Q: The target is a TusA family sulfurtransferase from TACK group archaea: MDIEKLDVRGKMCPLPVAFTKRKLDAMASGQLLEVTGEGELEFDNVQRWVKNQGHEVVEASRSGGEFKVLVKKR

The starting antibody Fv, numbered sequentially along each chain, is: VH: EVQLVESGGGLVQPGGSLRLSCATSGYTLINTYMHWMRQAPGKGLEWVAGIIVEDGRTSYADSVKGRFTISVDKSKNTLYLQMNSLRAEDTAVYYCAREDWDFDYDIFTISDVWGQGTLVTVSS VL: DIQMTQSPSSLSASVGDRVTITCRASQDIDFALNWYQQKPGKAPKLLIYYADTLLSGVPSRFSGSGSGTDYTLTISSLQPEDFATYYCQQIDEPPYTFGAGTKVEIK

Where is the site?

A: It spans the target's loop from Lys11 to Pro14, the following helix through Arg22, and a helical face from Leu41 to Gln53. Every structure and outcome here is predicted, with no binding measured.

Q: What do heavy-chain E99Q and light-chain Y50F do?

A: Glu99 grazes target Pro14, and Tyr50 rests against target Leu15 and Ala18. The design ranks higher and becomes the running best. Gln99 makes no lasting contact, while Phe50 also reaches target Phe19 and Arg22. Losing the hydroxyl may suit this largely nonpolar patch, though either mutation could be responsible.

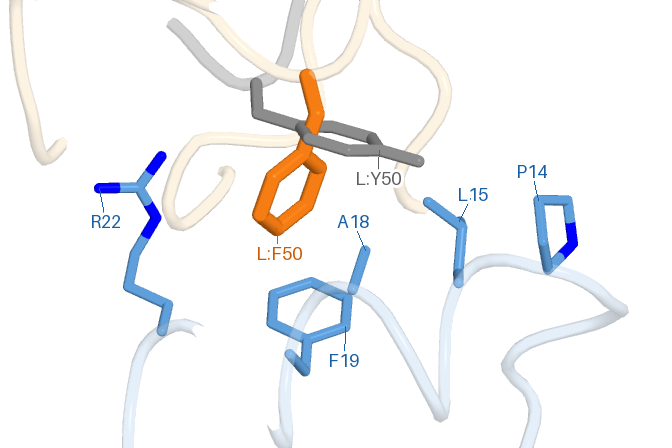
Light-chain Y50F near target Leu15, Ala18, Phe19 and Arg22, with the old side chain gray, the new orange and target residues blue. In every panel, a dashed line is a polar contact in that particular model; the text follows the consensus of the predictions, so the two can differ.

Q: And heavy-chain N31R/E54Q/I107L with light-chain F50Y?

A: Asn31 brushes target Asn45, Glu54 meets Leu41, Ile107 meets Lys21, and Phe50 covers its patch. This ranks lower. Arg31 sits near target Arg48, suggesting repulsion, while Leu107 loosens from Lys21 and Tyr50 loses Leu15.

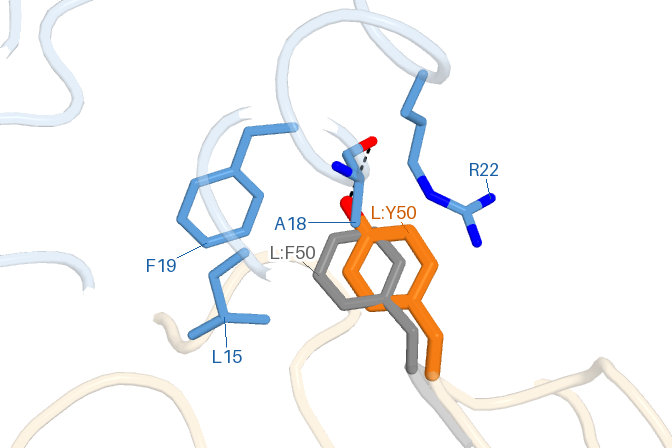
Light-chain F50Y beside target Leu15, Ala18, Phe19 and Arg22.

Q: What about heavy-chain Q99E/I107P with light-chain F50Y/I91V?

A: Gln99 is free, Ile107 meets target Lys21, and Phe50 and Ile91 share target Leu15. The combination ranks lower. Pro107 and Val91 only skim their partners, and contacts with target Met12 disappear, so thinner packing may be responsible.

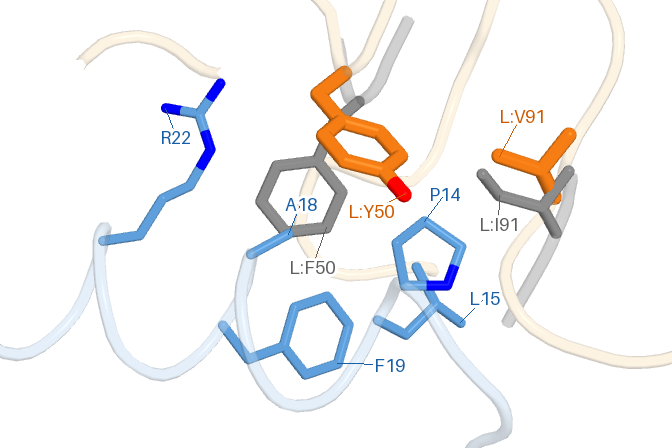
Light-chain F50Y/I91V near target Pro14, Leu15 and Ala18.

Q: How does light-chain F50Y/D92K fare?

A: Phe50 lies along the target helix, and Asp92 forms a salt bridge with target Lys11. It ranks far lower. Tyr50 hydrogen-bonds to the backbone of target Ala18, but Lys92 replaces the bridge with a like charge, the likelier cost.

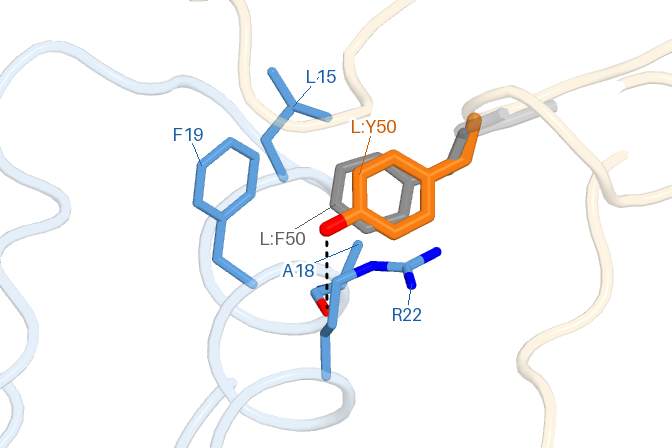
Light-chain F50Y beside target Ala18, Phe19 and Arg22.

Q: And heavy-chain W101V with light-chain I91N?

A: Trp101 covers target Cys13 and Pro14, and Ile91 meets target Leu15. The pair ranks lower. Val101 keeps both partners with a smaller surface, and polar Asn91 hardly reaches Leu15, probably burying less hydrophobic area.

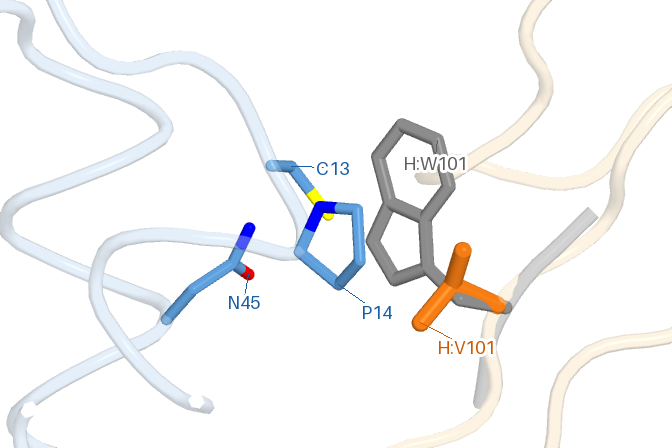
Heavy-chain W101V near target Cys13, Pro14 and Asn45.

Q: What happens with heavy-chain D55Q/Y105F?

A: Asp55 grazes target Leu41, and Tyr105 grazes target Gln53. The result ranks far lower. Both replacements touch only lightly, but heavy-chain Arg57 trades target Glu42 for Glu38, and heavy-chain Glu54 nears target Glu40. That rearrangement of charges may explain the drop.

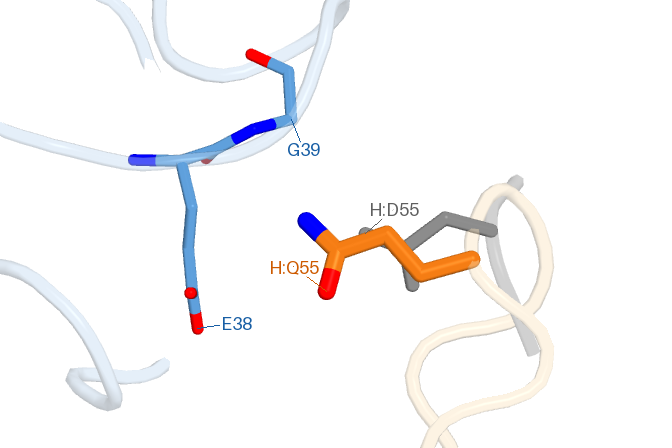
Heavy-chain D55Q near target Glu38 and Gly39, with the old binder overlaid on the new pose.

Q: And light-chain D92P/Y96H?

A: Asp92 pairs with target Lys11, and Tyr96 rests on target Met12. This design ranks lower. Proline cannot form the salt bridge and His96 leaves Met12, which plausibly loosens the hold on the target loop.

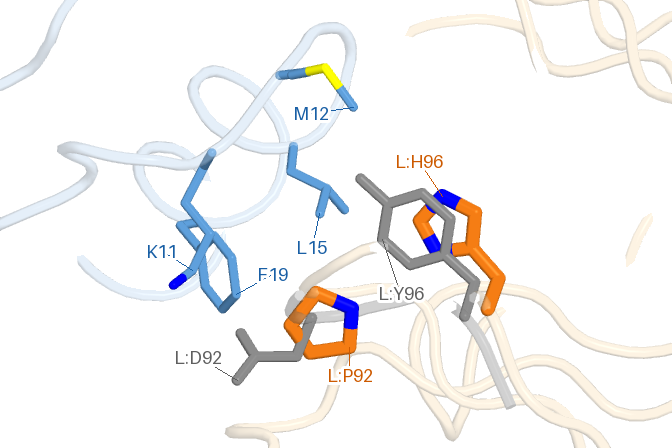
Light-chain D92P/Y96H near target Lys11 and Met12.

Q: What about heavy-chain D55W/D104Y?

A: Asp55 skims target Leu41, and Asp104 skims target Arg48 and Asn52. Together the mutations rank lower. Trp55 settles against target Gly64 and Gly65, Tyr104 finds no partner, and the pose moves, again separating heavy-chain Arg57 from target Glu42. The bulky rings may pull the antibody out of register.

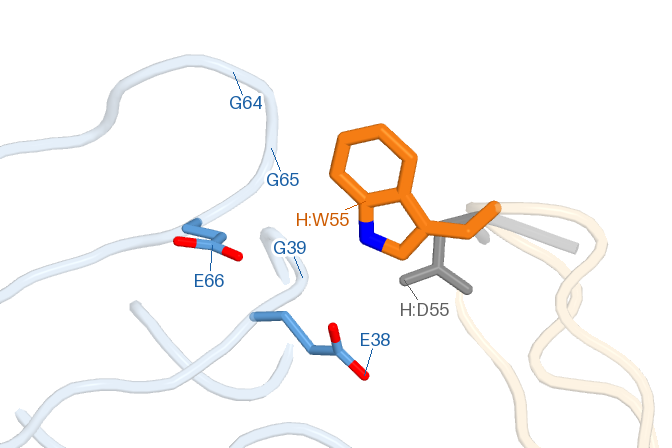
Heavy-chain D55W near target Gly64 and Gly65, with the old binder overlaid on the new pose.

Q: And heavy-chain I107P with light-chain F50Y/I91V, keeping heavy-chain Gln99?

A: Ile107 meets target Lys21, while Phe50 and Ile91 share target Leu15. It ranks lower. Pro107 nestles among target Val17, Ala18, Lys21 and Trp49, but Tyr50 gives up Phe19 and Arg22 and Val91 recedes, perhaps outweighing that gain.

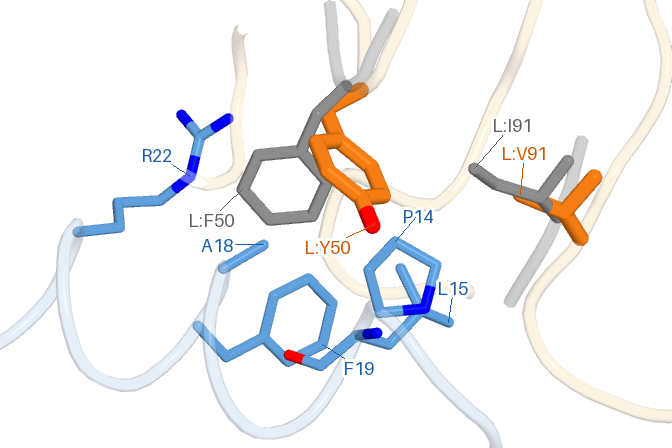
Light-chain F50Y/I91V near target Leu15, Ala18, Phe19 and Arg22.

Q: How about heavy-chain Y33F with light-chain F31R/F50V/D52S?

A: Tyr33 touches target Met12, and the light-chain residues all meet target Arg22, Asp52 through a salt bridge. The set ranks lower. Phe33 keeps Met12, but Val50 hardly reaches the helix, Ser52 loses the bridge, and Arg31 probably repels Arg22.

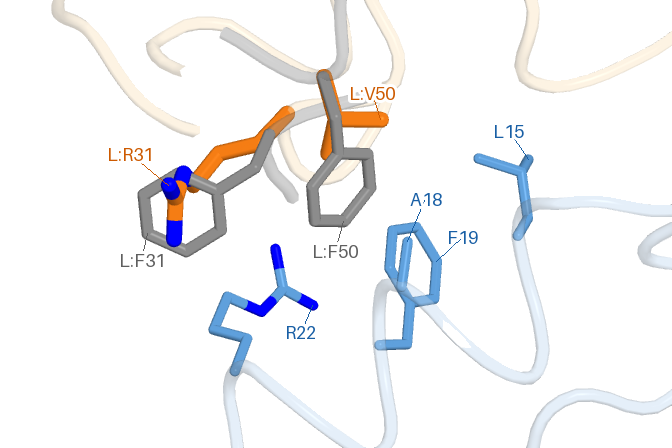
Light-chain F31R/F50V near target Leu15, Phe19 and Arg22.

Q: And heavy-chain W101L with light-chain F31L/A32M/D92E?

A: Trp101 covers target Cys13 and Pro14, Phe31 meets Arg22, Ala32 brushes Phe19, and Asp92 pairs with Lys11. This ranks far lower. The antibody slides, taking Leu101 to target Val17 and Asn45 and Glu92 to target Arg22. Abandoning the original loop contacts probably hurts.

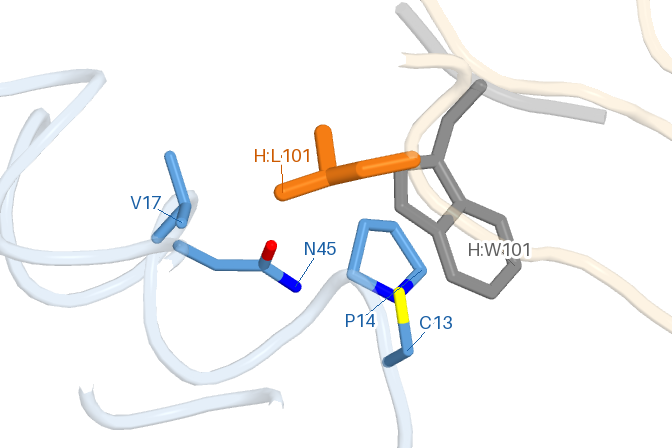
Heavy-chain W101L among target Cys13, Pro14, Val17 and Asn45.

Q: What do heavy-chain Y33S/R57L and light-chain I91L do?

A: Tyr33 meets target Met12, Arg57 pairs with Glu42, and Ile91 meets Leu15. They rank lower. Ser33 and Leu57 lose their partners and Leu91 scarcely holds Leu15, so lost packing and charge pairing could both contribute.

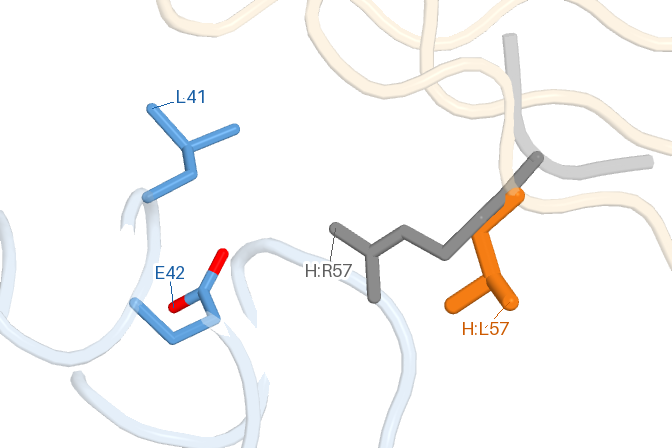
Heavy-chain R57L near target Leu41 and Glu42.

Q: And heavy-chain D55F/F103Q/Y105Q with light-chain Y49F?

A: Phe103 lies against target Pro14, Val17, Asn45 and Trp49. Asp55 grazes target Leu41, Tyr105 grazes Gln53, and Tyr49 meets Pro14. The design ranks lower. Gln103 turns to hydrogen-bond with target Arg48, and a changed pose breaks the Glu42 bridge. Glutamine probably suits that largely nonpolar hollow poorly.

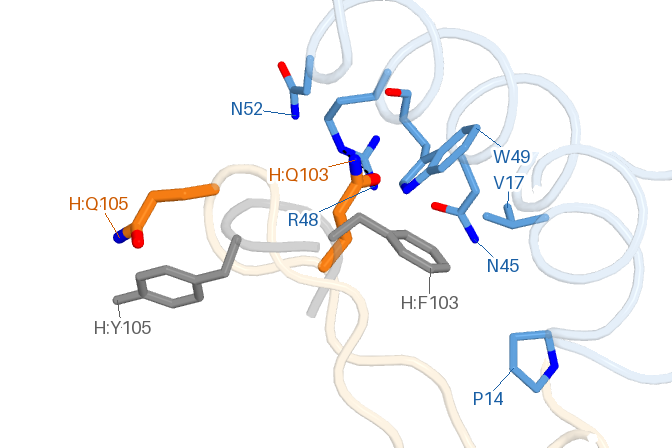
Heavy-chain F103Q/Y105Q near target Val17, Arg48, Trp49 and Asn52.

Q: What about heavy-chain F103V with light-chain D30F/A32V?

A: Phe103 occupies that hollow, Asp30 lies against target Phe19, and Ala32 brushes it. This ranks higher, becoming the running best. Val103 retains target Val17, Asn45 and Trp49, and heavy-chain Trp101 gains a hydrogen bond to Asn45. Phe30, Val32 and light-chain Phe31 surround target Phe19. That hydrophobic cluster may help, though no mutation is isolated.

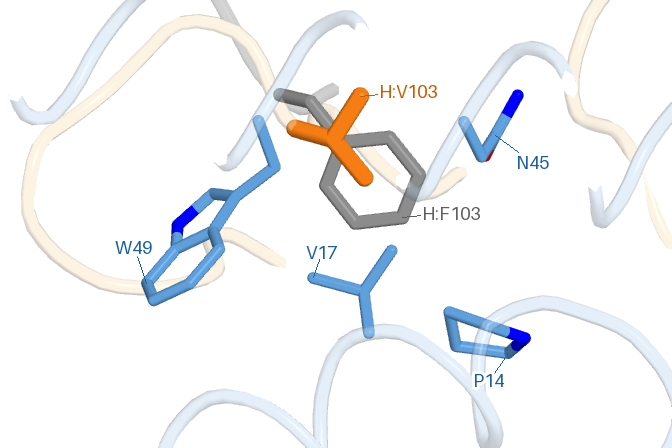
Heavy-chain F103V near target Pro14, Val17, Asn45 and Trp49.

Q: And heavy-chain D102N/Y105D/I107H with light-chain I91V?

A: Asp102 and Ile107 have no stable partner here, Tyr105 has a backbone hydrogen bond with target Gln53, and Ile91 skims target Leu15. The design ranks higher and takes over as the running best. Asp105 keeps the bond and His107 brushes Gln53, but the contacts do not explain the gain.

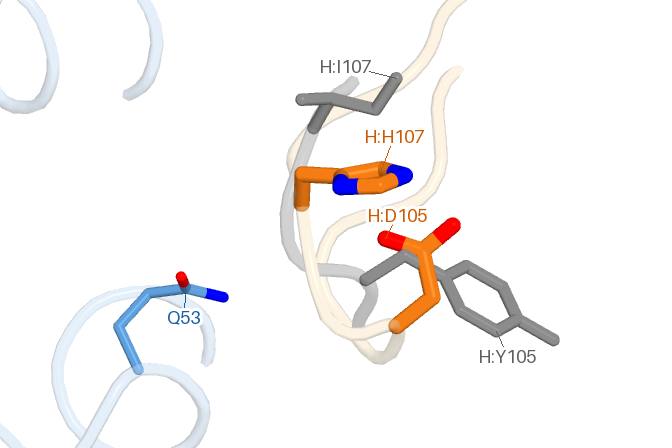
Heavy-chain Y105D/I107H beside target Gln53.

Q: How does heavy-chain W101L with light-chain F30Q/F31Q/V32I fare?

A: Trp101 covers target Cys13 and Pro14 and bonds to Asn45, while the light-chain trio surrounds target Phe19. It ranks far lower. Leu101 cannot form that hydrogen bond, and Gln31 leaves Ala18 and Phe19. Although Gln30 and Ile32 still touch Phe19, losing the aromatic rings is probably costly.

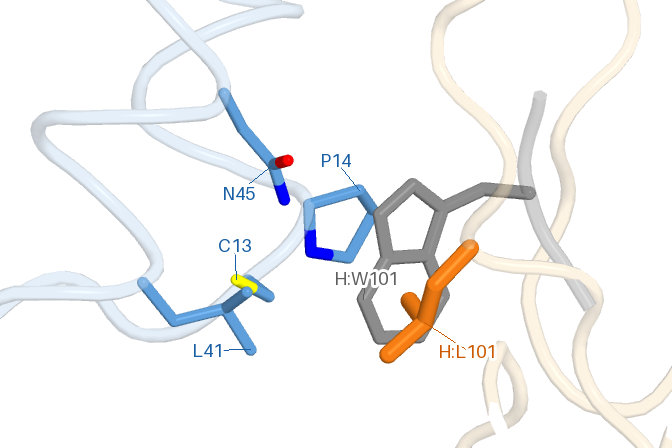
Heavy-chain W101L near target Cys13, Pro14 and Asn45.

Q: And heavy-chain S111K with light-chain T53N?

A: Ser111 has no partner, and Thr53 grazes target Arg22. The ranking is about level, so the running best stays. Lys111 is also free and Asn53 also grazes, suggesting both positions are peripheral.

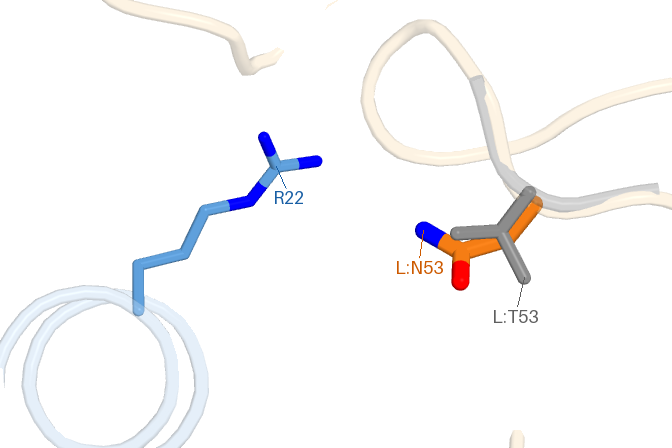
Light-chain T53N beside target Arg22.

Q: What about heavy-chain V53A with light-chain T53N/Y96F?

A: Val53 is free, Thr53 brushes target Arg22, and Tyr96 brushes target Met12. This ranks about the same and is not kept. The replacements stay equally marginal, which probably explains it.

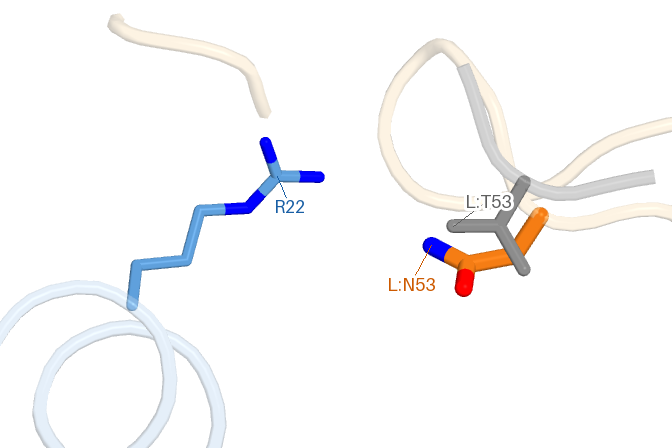
Light-chain T53N next to target Arg22.

Q: Which design is best overall?

A: The one with heavy-chain E99Q/D102N/F103V/Y105D/I107H and light-chain D30F/A32V/Y50F/I91V. It ranks far higher than the start, with a confidently predicted interface: VH: EVQLVESGGGLVQPGGSLRLSCATSGYTLINTYMHWMRQAPGKGLEWVAGIIVEDGRTSYADSVKGRFTISVDKSKNTLYLQMNSLRAEDTAVYYCARQDWNVDDDHFTISDVWGQGTLVTVSS VL: DIQMTQSPSSLSASVGDRVTITCRASQDIFFVLNWYQQKPGKAPKLLIYFADTLLSGVPSRFSGSGSGTDYTLTISSLQPEDFATYYCQQVDEPPYTFGAGTKVEIK

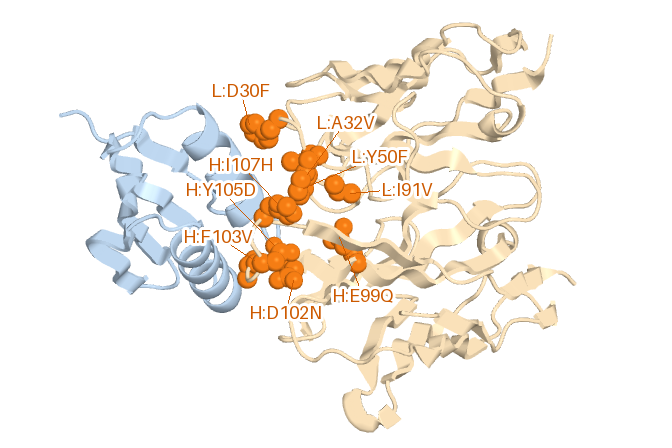
The final complex, with the target pale blue, the binder pale orange and side chains differing from the start as orange spheres.

Q: What does this target want from a binder?

A: The predictions favor a hydrophobic center edged by complementary charges. On the heavy chain, that means tryptophan at 101 over target Cys13 and Pro14, and nonpolar Val103 and Phe108 against target Val17 and Trp49. On the light chain, it means Phe30, Phe31, Val32 and Phe50 along target Leu15, Ala18 and Phe19. Heavy-chain Ile52 and light-chain Pro94 cover target Met12.

Around the rim, heavy-chain Arg57 and Asp104 pair with target Glu42 and Arg48, and light-chain Asp52 and Asp92 with target Arg22 and Lys11.

The predictions disfavor positive charges facing target Lys11, Arg22 or Arg48, glutamine in the hydrophobic patches, shrinking heavy-chain Trp101, and larger residues at heavy-chain 55. Because mutations always come in groups, each single-position preference remains an inference.